# Editing a helical minibinder against a Neptunomonas phasin

The binder covered a helical surface of a phasin protein from Neptunomonas, where a stretch of leucine, methionine and alanine side chains was bordered by polar and charged residues. All structures and binding effects here were computed rather than measured, and could be mistaken.

Target sequence: MREDMIKDMTEKMKPITTMAEVNKSTAEQLISIQTEYMTDMFNAGVAQMKALSEVKEPKAAFELQIKYFKDLEARLNNVAEKDMATLAAAKEQFMDLIEKSVSEMTEVYGLDNVTKFMQTSQEKLEEVTKSFSPEMIGKKPPSTAKTASQKSAH

Starting binder, 70 residues: SEEDEALIREARELVGFALSIAASIVAADERGEGPFSEEETGIPVSAILPTAVTITRAVSRRVAKRRRAQ

Here is the predicted structure of the unmutated complex.
């Protein structure tokens, strides 16, 4: 029973295997975004230290620091926007594929078995989220209503 | 405020989605079926955790600025 069902569900998870490739591509994009941000922040910090070492007047040094912190804030906002856009695009693709795959599997195996198959990933997610306290919730438009658990990590 | 709560909820949802991506990669790696090469497999948390921190910091700062402006 379990071996035959797992094998058949794995074969029907071919769209889910495609989602694993989307997950890999998304992770690679996020790595690239974060690496560029860290490199830019390092270079900006080095440039700031050099600029401060050449300034003699306290007023000029203070103005350099104000400009630097405003620049850091702008960079933080920009990288967060890139991160969120990347995740939103991936989530949209993921939701389309999941809806198709889950619907097909649910018709064959029933919701309970499909839910158990999916819970392995959720258990790993809980281990990771303990270090950060974010909620494990998908935001959905009303057109794809779900009864997933709702948790707040405030 | 309702705007602040909506922004926080959206950020939390996208961070939660990012963490599910990391968990999916780790689960696939434990089966030997991961999409990353052997050399790349060890960094799914290192790819996602900084993203989560970045989003949280940016959103928290935007909310703080809005509260001061009110």
């Amino acid at each position: 029973m379990r071996e035959d069902m797992i094998k058949d569900m794995t074969e029907k998870m071919k769209p889910i295997t495609t989602m694993a490739e989307v997950n890999k591509s998304t992770a690679e994009q996020l790595i690239s975004i974060q690496t560029e941000y860290m490199t830019d922040m390092f270079n900006a910090g080095v440039a700031q230290m050099k600029a401060l070492s050449e300034v003699k007047e306290p007023k000029a040094a203070f103005e350099l620091q104000i400009k630097y912190f405003k620049d850091l804030e702008a960079r933080l906002n920009n990288v967060a926007e890139k991160d969120m856009a990347t995740l939103a695009a991936a989530k949209e693709q993921f939701m389309d594929l999941i809806e198709k795959s889950v619907s097909e599997m649910t018709e064959v195996y029933g919701l309970d078995n499909v839910t158990k198959f999916m819970q392995t990933s959720q258990e790993k997610l809980e281990e990771v989220t303990k270090s950060f306290s974010p909620e494990m919730i998908g935001k959905k438009p009303p057109s794809t209503a779900k009864t997933a658990s709702q948790k707040s990590a405030h | 405020s309702e705007e602040d709560e909506a922004l926080i909820r959206e950020a939390r949802e996208l961070v939660g989605f990012a963490l599910s991506i990391a968990a999916s990669i780790v689960a696939a790696d434990e089966r030997g079926e991961g999409p990353f090469s052997e050399e790349e497999t060890g960094i799914p948390v290192s790819a996602i955790l900084p993203t989560a921190v970045t989003i949280t910091r940016a959103v928290s700062r935007r909310v703080a600025k809005r509260r001061r402006a009110q």

Helix 1 of the binder lay against target Met84, Leu87 and Phe94 and reached the target's tail around Phe132. Helix 2 crossed target Leu30, Ile31, Gln34 and Leu76, and the loop between the helices met target Lys24. Each trial was compared with the parent, the best design up to that point.

## Trial 1: V15L

V15L was predicted to destabilize the complex. Binder Val15 had rested against target Phe132 and Pro134, but the leucine variant could not be placed reliably. Both residues are hydrophobic, so length or shape may have mattered.

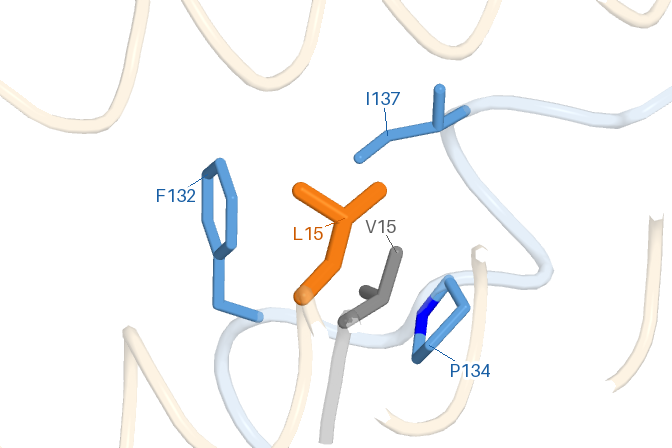
V15L beside target Phe132, Pro134 and Ile137, with the old side chain gray, the new one orange and target residues blue. Here and below, any dashes link polar atoms that lie close in one sampled model; the text follows the consensus of the predictions, so the two can differ.

## Trial 2: F17M

Predicted stability fell with F17M. The ring of binder Phe17 had spanned target Leu87, Ala90, Lys91 and Phe94, and without it no dependable binding mode emerged. Flexible methionine probably could not replace that broad, rigid surface.

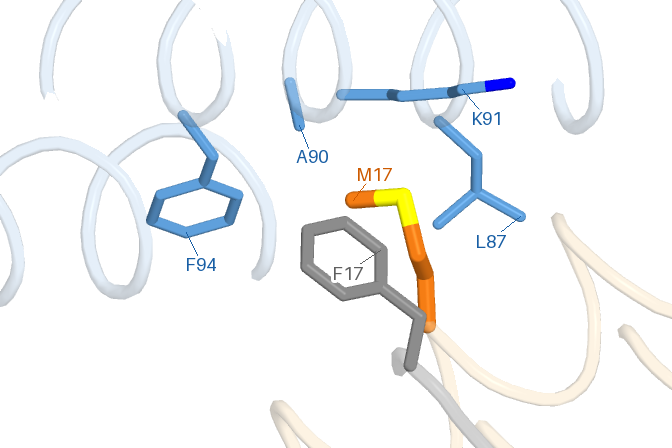
F17M with target Leu87, Ala90, Lys91 and Phe94.

## Trial 3: I8K+R12K+A52L

Together, I8K+R12K+A52L were predicted to destabilize the complex. In the parent, Ile8 had no lasting target contact, Arg12 met target Pro134 and Glu135, and Ala52 met target Phe132. The variant's placement was uncertain, and no single edit could be blamed.

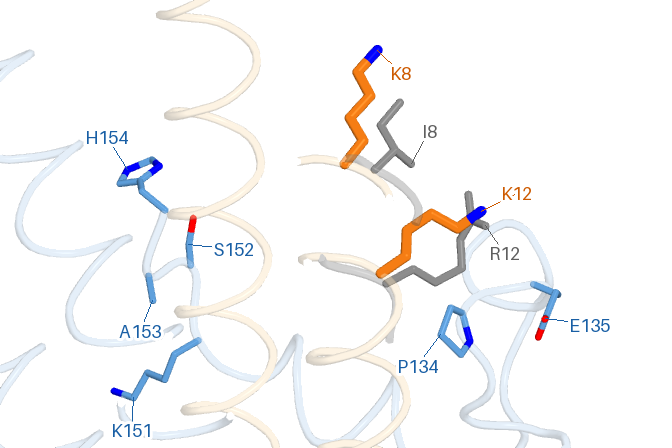
R12K and I8K with target Pro134, Glu135 and Lys151 through His154.

## Trial 4: I8N

I8N alone gave a predicted destabilization, with no convincing bound arrangement. Binder Ile8 had not consistently touched the target, so contacts did not explain this. Asparagine's low helix propensity may have contributed.

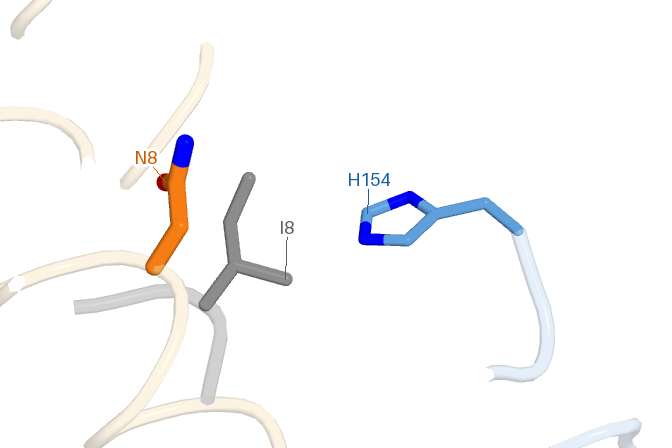
I8N near target His154, with the variant overlaid on the earlier design's pose.

## Trial 5: R61L

R61L left predicted stability about the same. Binder Arg61's salt bridge with target Glu73 gave way to leucine packing against target Leu76. The binder shifted, gaining some contacts and losing others, which may have offset the missing bridge.

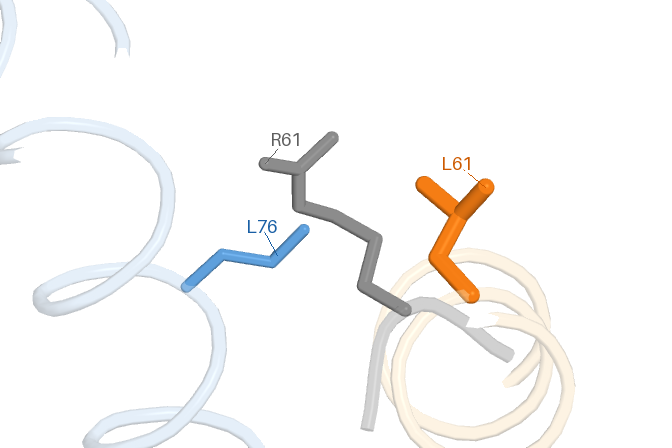
R61L beside target Leu76, with the old binder overlaid on the new pose.

## Trial 6: E10V+R12T+T51S

The complex was predicted to be destabilized by E10V+R12T+T51S. Binder Glu10 had touched target Met84, Arg12 the target's tail, and Thr51 target Leu30 and Asp83. The variant had no trustworthy placement. Shorter side chains may have cost packing, but their effects were inseparable.

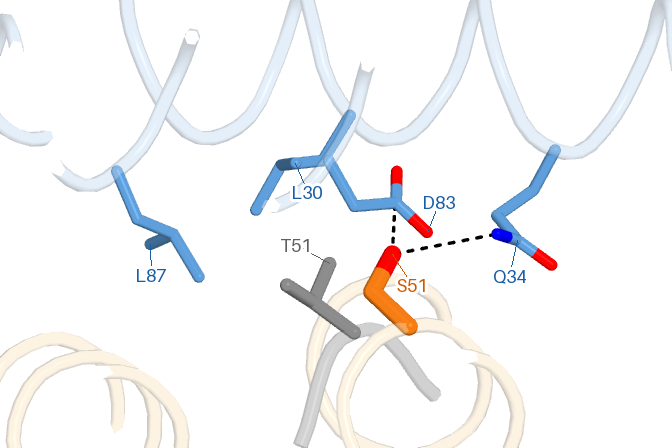
T51S among target Leu30, Gln34, Asp83 and Leu87.

## Trial 7: S24Q

S24Q was predicted to stabilize the complex and became the parent. Binder Ser24 had only grazed target Asn23, whereas glutamine reached target Leu125. The binder moved, and its Arg12 left target Pro134. The longer reach plausibly helped.

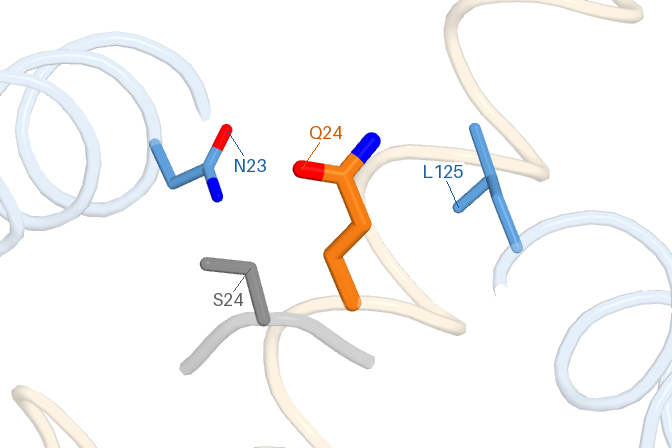
S24Q with target Asn23 and Leu125.

## Trial 8: A18N

A large destabilization was predicted for A18N. Binder Ala18 had sat against target Leu87, and the variant found no credible binding mode. A polar amide at this hydrophobic spot would probably shed water without finding hydrogen-bond partners.

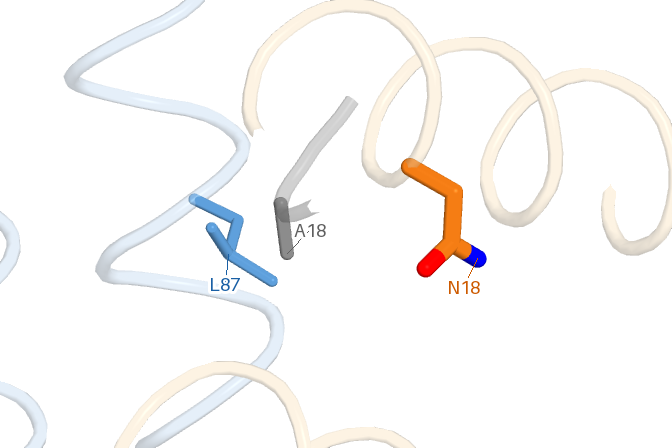
A18N beside target Leu87, with the variant overlaid on the earlier design's pose.

## Trial 9: E10R+P44A+R57Y

E10R+P44A+R57Y were predicted to stabilize the complex and were all carried forward. Binder position 10, previously against target Met84, now held a positive charge near target Lys91, normally an unfavorable pairing. Ala44 brushed target Ala27 and Ile31, where proline had made no stable contact, and Tyr57 kept arginine's contact with target Leu76.

As the pose changed, binder Glu13 met target Lys91 and binder Ile21 met target Thr26, while binder Thr54 left target Val79. Tyrosine may suit a leucine neighbor, and alanine generally favors helices, but no edit could be credited individually.

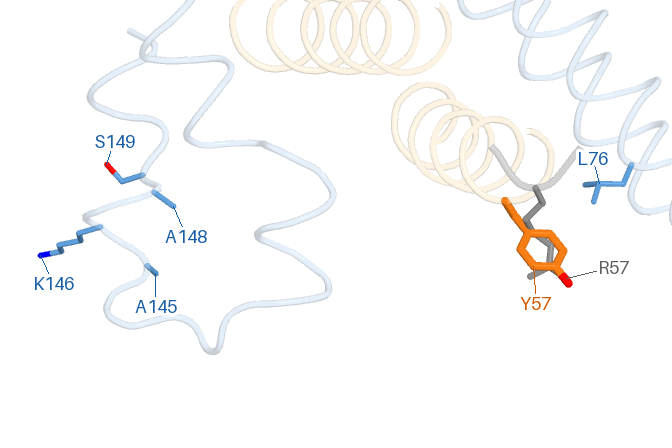
R57Y with target Leu76, Ala145, Lys146, Ala148 and Ser149.

## Trial 10: I21G+A44V+A47V

I21G+A44V+A47V lowered predicted stability. Glycine lost binder Ile21's contacts with target Asn23 and Thr26. Val44 settled against target Ala27, and Val47 added target Leu30 to the Ile31 contact.

The binder shifted, forming a salt bridge from its Glu40 to target Lys24, but losing contacts from Phe17 to target Leu87, Gln24 to target Asn23 and Pro35 to target Lys24. Either a gap left by glycine or crowding by the valines could have been responsible.

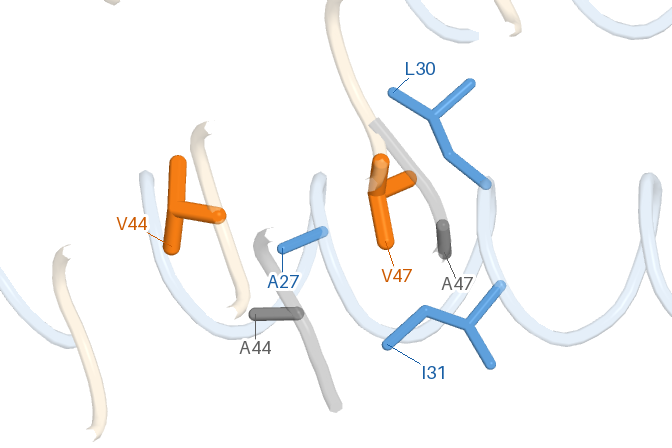
A47V and A44V with target Ala27, Leu30 and Ile31.

## Trial 11: R62Q

R62Q made little predicted difference. Binder Arg62 had leaned on target Asn77 and formed a salt bridge with target Glu81. Glutamine lost the bridge but hydrogen-bonded to Asn77, apparently an even exchange.

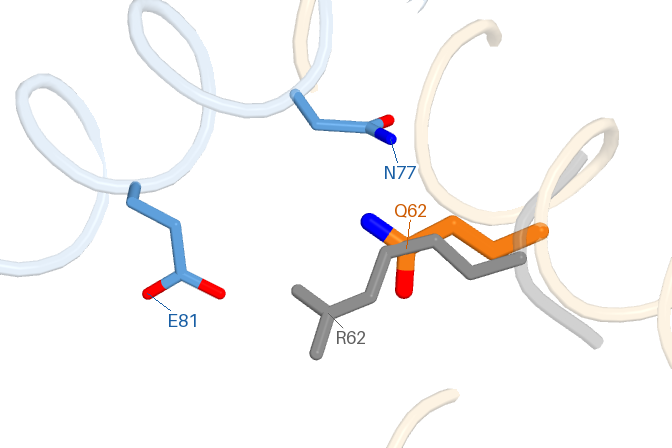
R62Q with target Asn77 and Glu81.

## Trial 12: P50E

P50E was predicted to stabilize the complex, making it the new parent. Binder Pro50 had only skimmed target Gln34, whereas glutamate lay against both Gln34 and Met38. Its length, or relief of proline's strain on helix 2, may have outweighed the lost salt bridge between binder Lys65 and target Glu73.

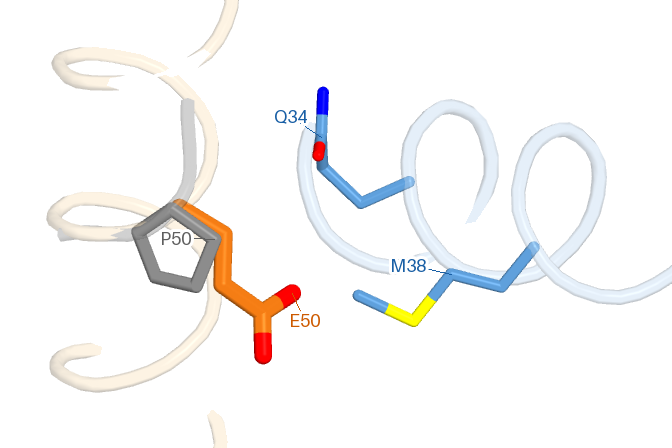
P50E with target Gln34 and Met38, the old binder overlaid on the new pose.

## Trial 13: Q24E

Predicted stability hardly moved with Q24E. Binder Gln24 had by now been hydrogen-bonding to target Asn23, which glutamate only brushed. That bond seemed dispensable, suggesting that the advantage over serine came from length or helix propensity.

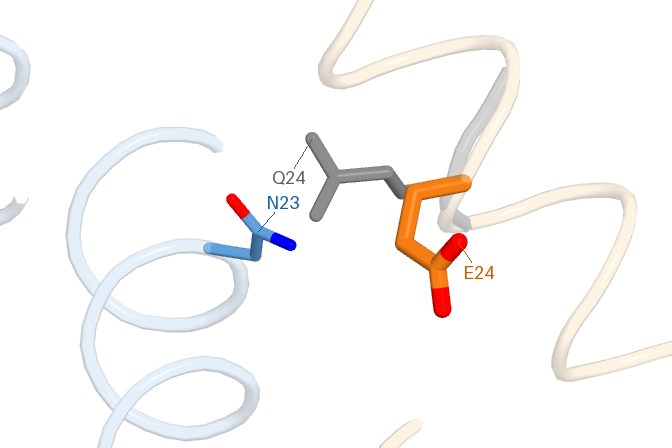
Q24E beside target Asn23, with the old binder overlaid on the new pose.

## Trial 14: I55R

I55R was predicted to destabilize the complex sharply. Binder Ile55 had nestled against target Asp83 and Met84, and the variant could not be positioned with confidence. Despite the nearby aspartate, a long, charged side chain probably fitted this packing site poorly.

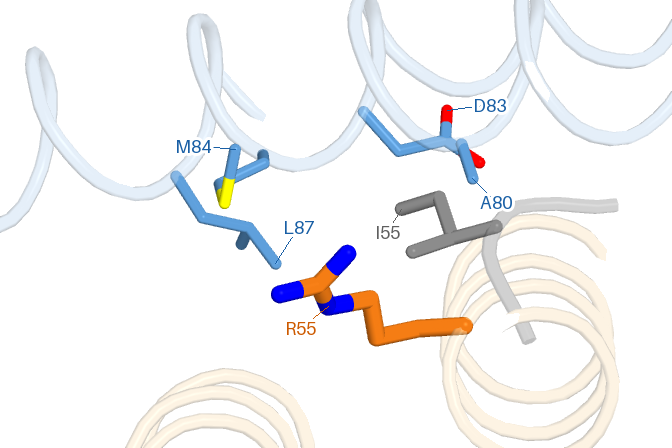
I55R with target Ala80, Asp83, Met84 and Leu87.

## Trial 15: P35H

P35H was roughly neutral for predicted stability. Histidine in the binder's loop rested against target Lys24 as proline had, although the pose shifted. Either ring seemed able to cover the lysine's hydrocarbon stem.

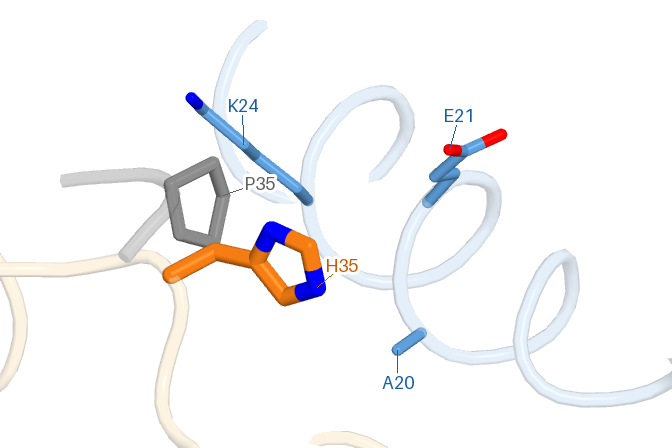
P35H with target Ala20, Glu21 and Lys24.

## Trial 16: A18V

With A18V, no clear change in stability was predicted. Valine retained the contact with target Leu87, while binder Ala23 gained target Phe132 and binder Leu14 lost target Ala88. Since valine is close to asparagine in size, polarity or poor helix propensity explained A18N better than bulk did.

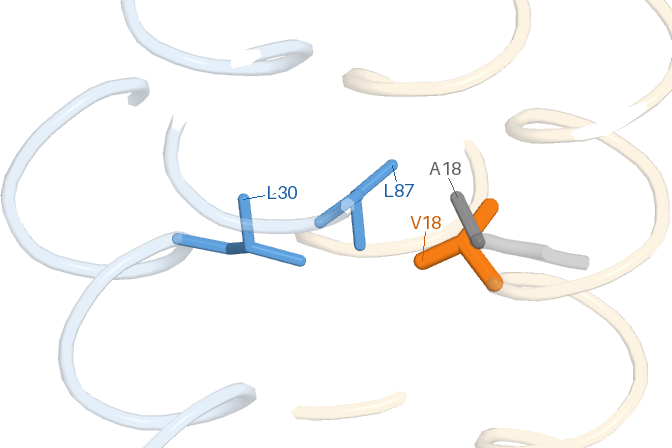
A18V with target Leu30 and Leu87.

## Trial 17: A58W

A58W left the complex about as stable in prediction. Binder Ala58 had touched target Leu76, and tryptophan added Ala80, Met84 and a hydrogen bond to Asn77. The binder repositioned, restoring its Lys65 salt bridge to target Glu73 but breaking the one from its Glu13 to target Lys91. These changes may have cancelled.

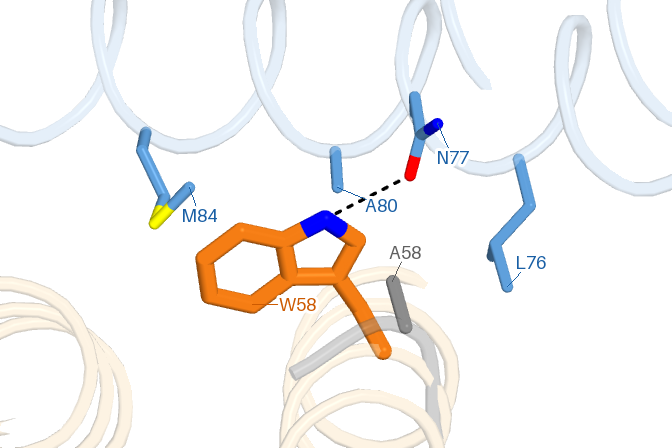
A58W with target Leu76, Asn77, Ala80 and Met84.

## Trial 18: E30Y

E30Y had no appreciable predicted effect. Neither glutamate nor tyrosine at binder position 30 engaged the target consistently, which probably explained the indifference.

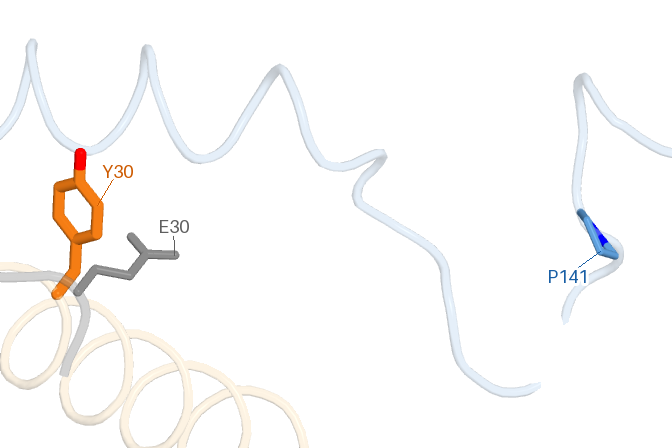
E30Y near target Pro141.

## The resulting design

The best design came from trial 12 and carried E10R+S24Q+P44A+P50E+R57Y. It was predicted to form a much more stable complex than the starting binder, with a confidently modelled interface.

Final sequence: SEEDEALIRRARELVGFALSIAAQIVAADERGEGPFSEEETGIAVSAILETAVTITYAVSRRVAKRRRAQ

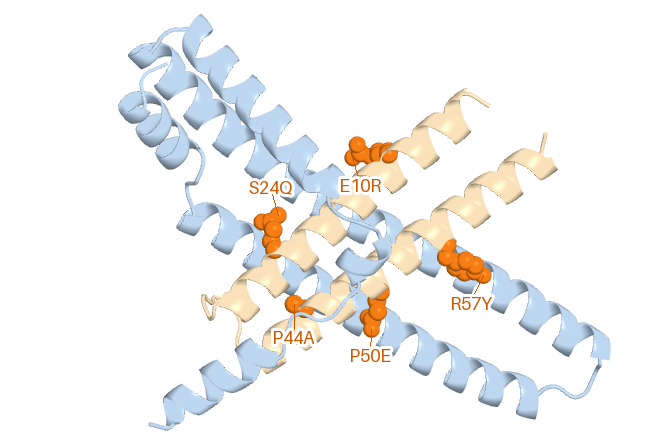
The final complex, with the target pale blue, the binder pale orange and side chains that differ from the start as orange spheres.

## What the predictions favor against this target

The predictions favor a hydrophobic center over target Met84, Leu87 and Phe94. On the binder, that means aromatic Phe17, a small nonpolar residue at 18 and isoleucine at 55, with Leu14 alongside. Binder Ile21, Ala47, Thr51 and Thr54 extended the interface across the target's Asn23 to Gln34 stretch, though none was tested alone.

Around this center, the predictions favor glutamine or glutamate over serine at binder position 24, and glutamate over proline at 50, facing target Gln34 and Met38. Arg10, Ala44 and Tyr57 were supported only as a group. Positions 30, 35, 58, 61 and 62 tolerated the replacements tried, and neither the salt bridge from 61 nor that from 62 appeared essential.

The clearest changes to avoid were asparagine at 18 and arginine at 55, both of which put polar groups into the center. Methionine at 17, leucine at 15 and asparagine at 8 were also disfavored, so neither a conservative swap nor a position without steady contacts was automatically safe.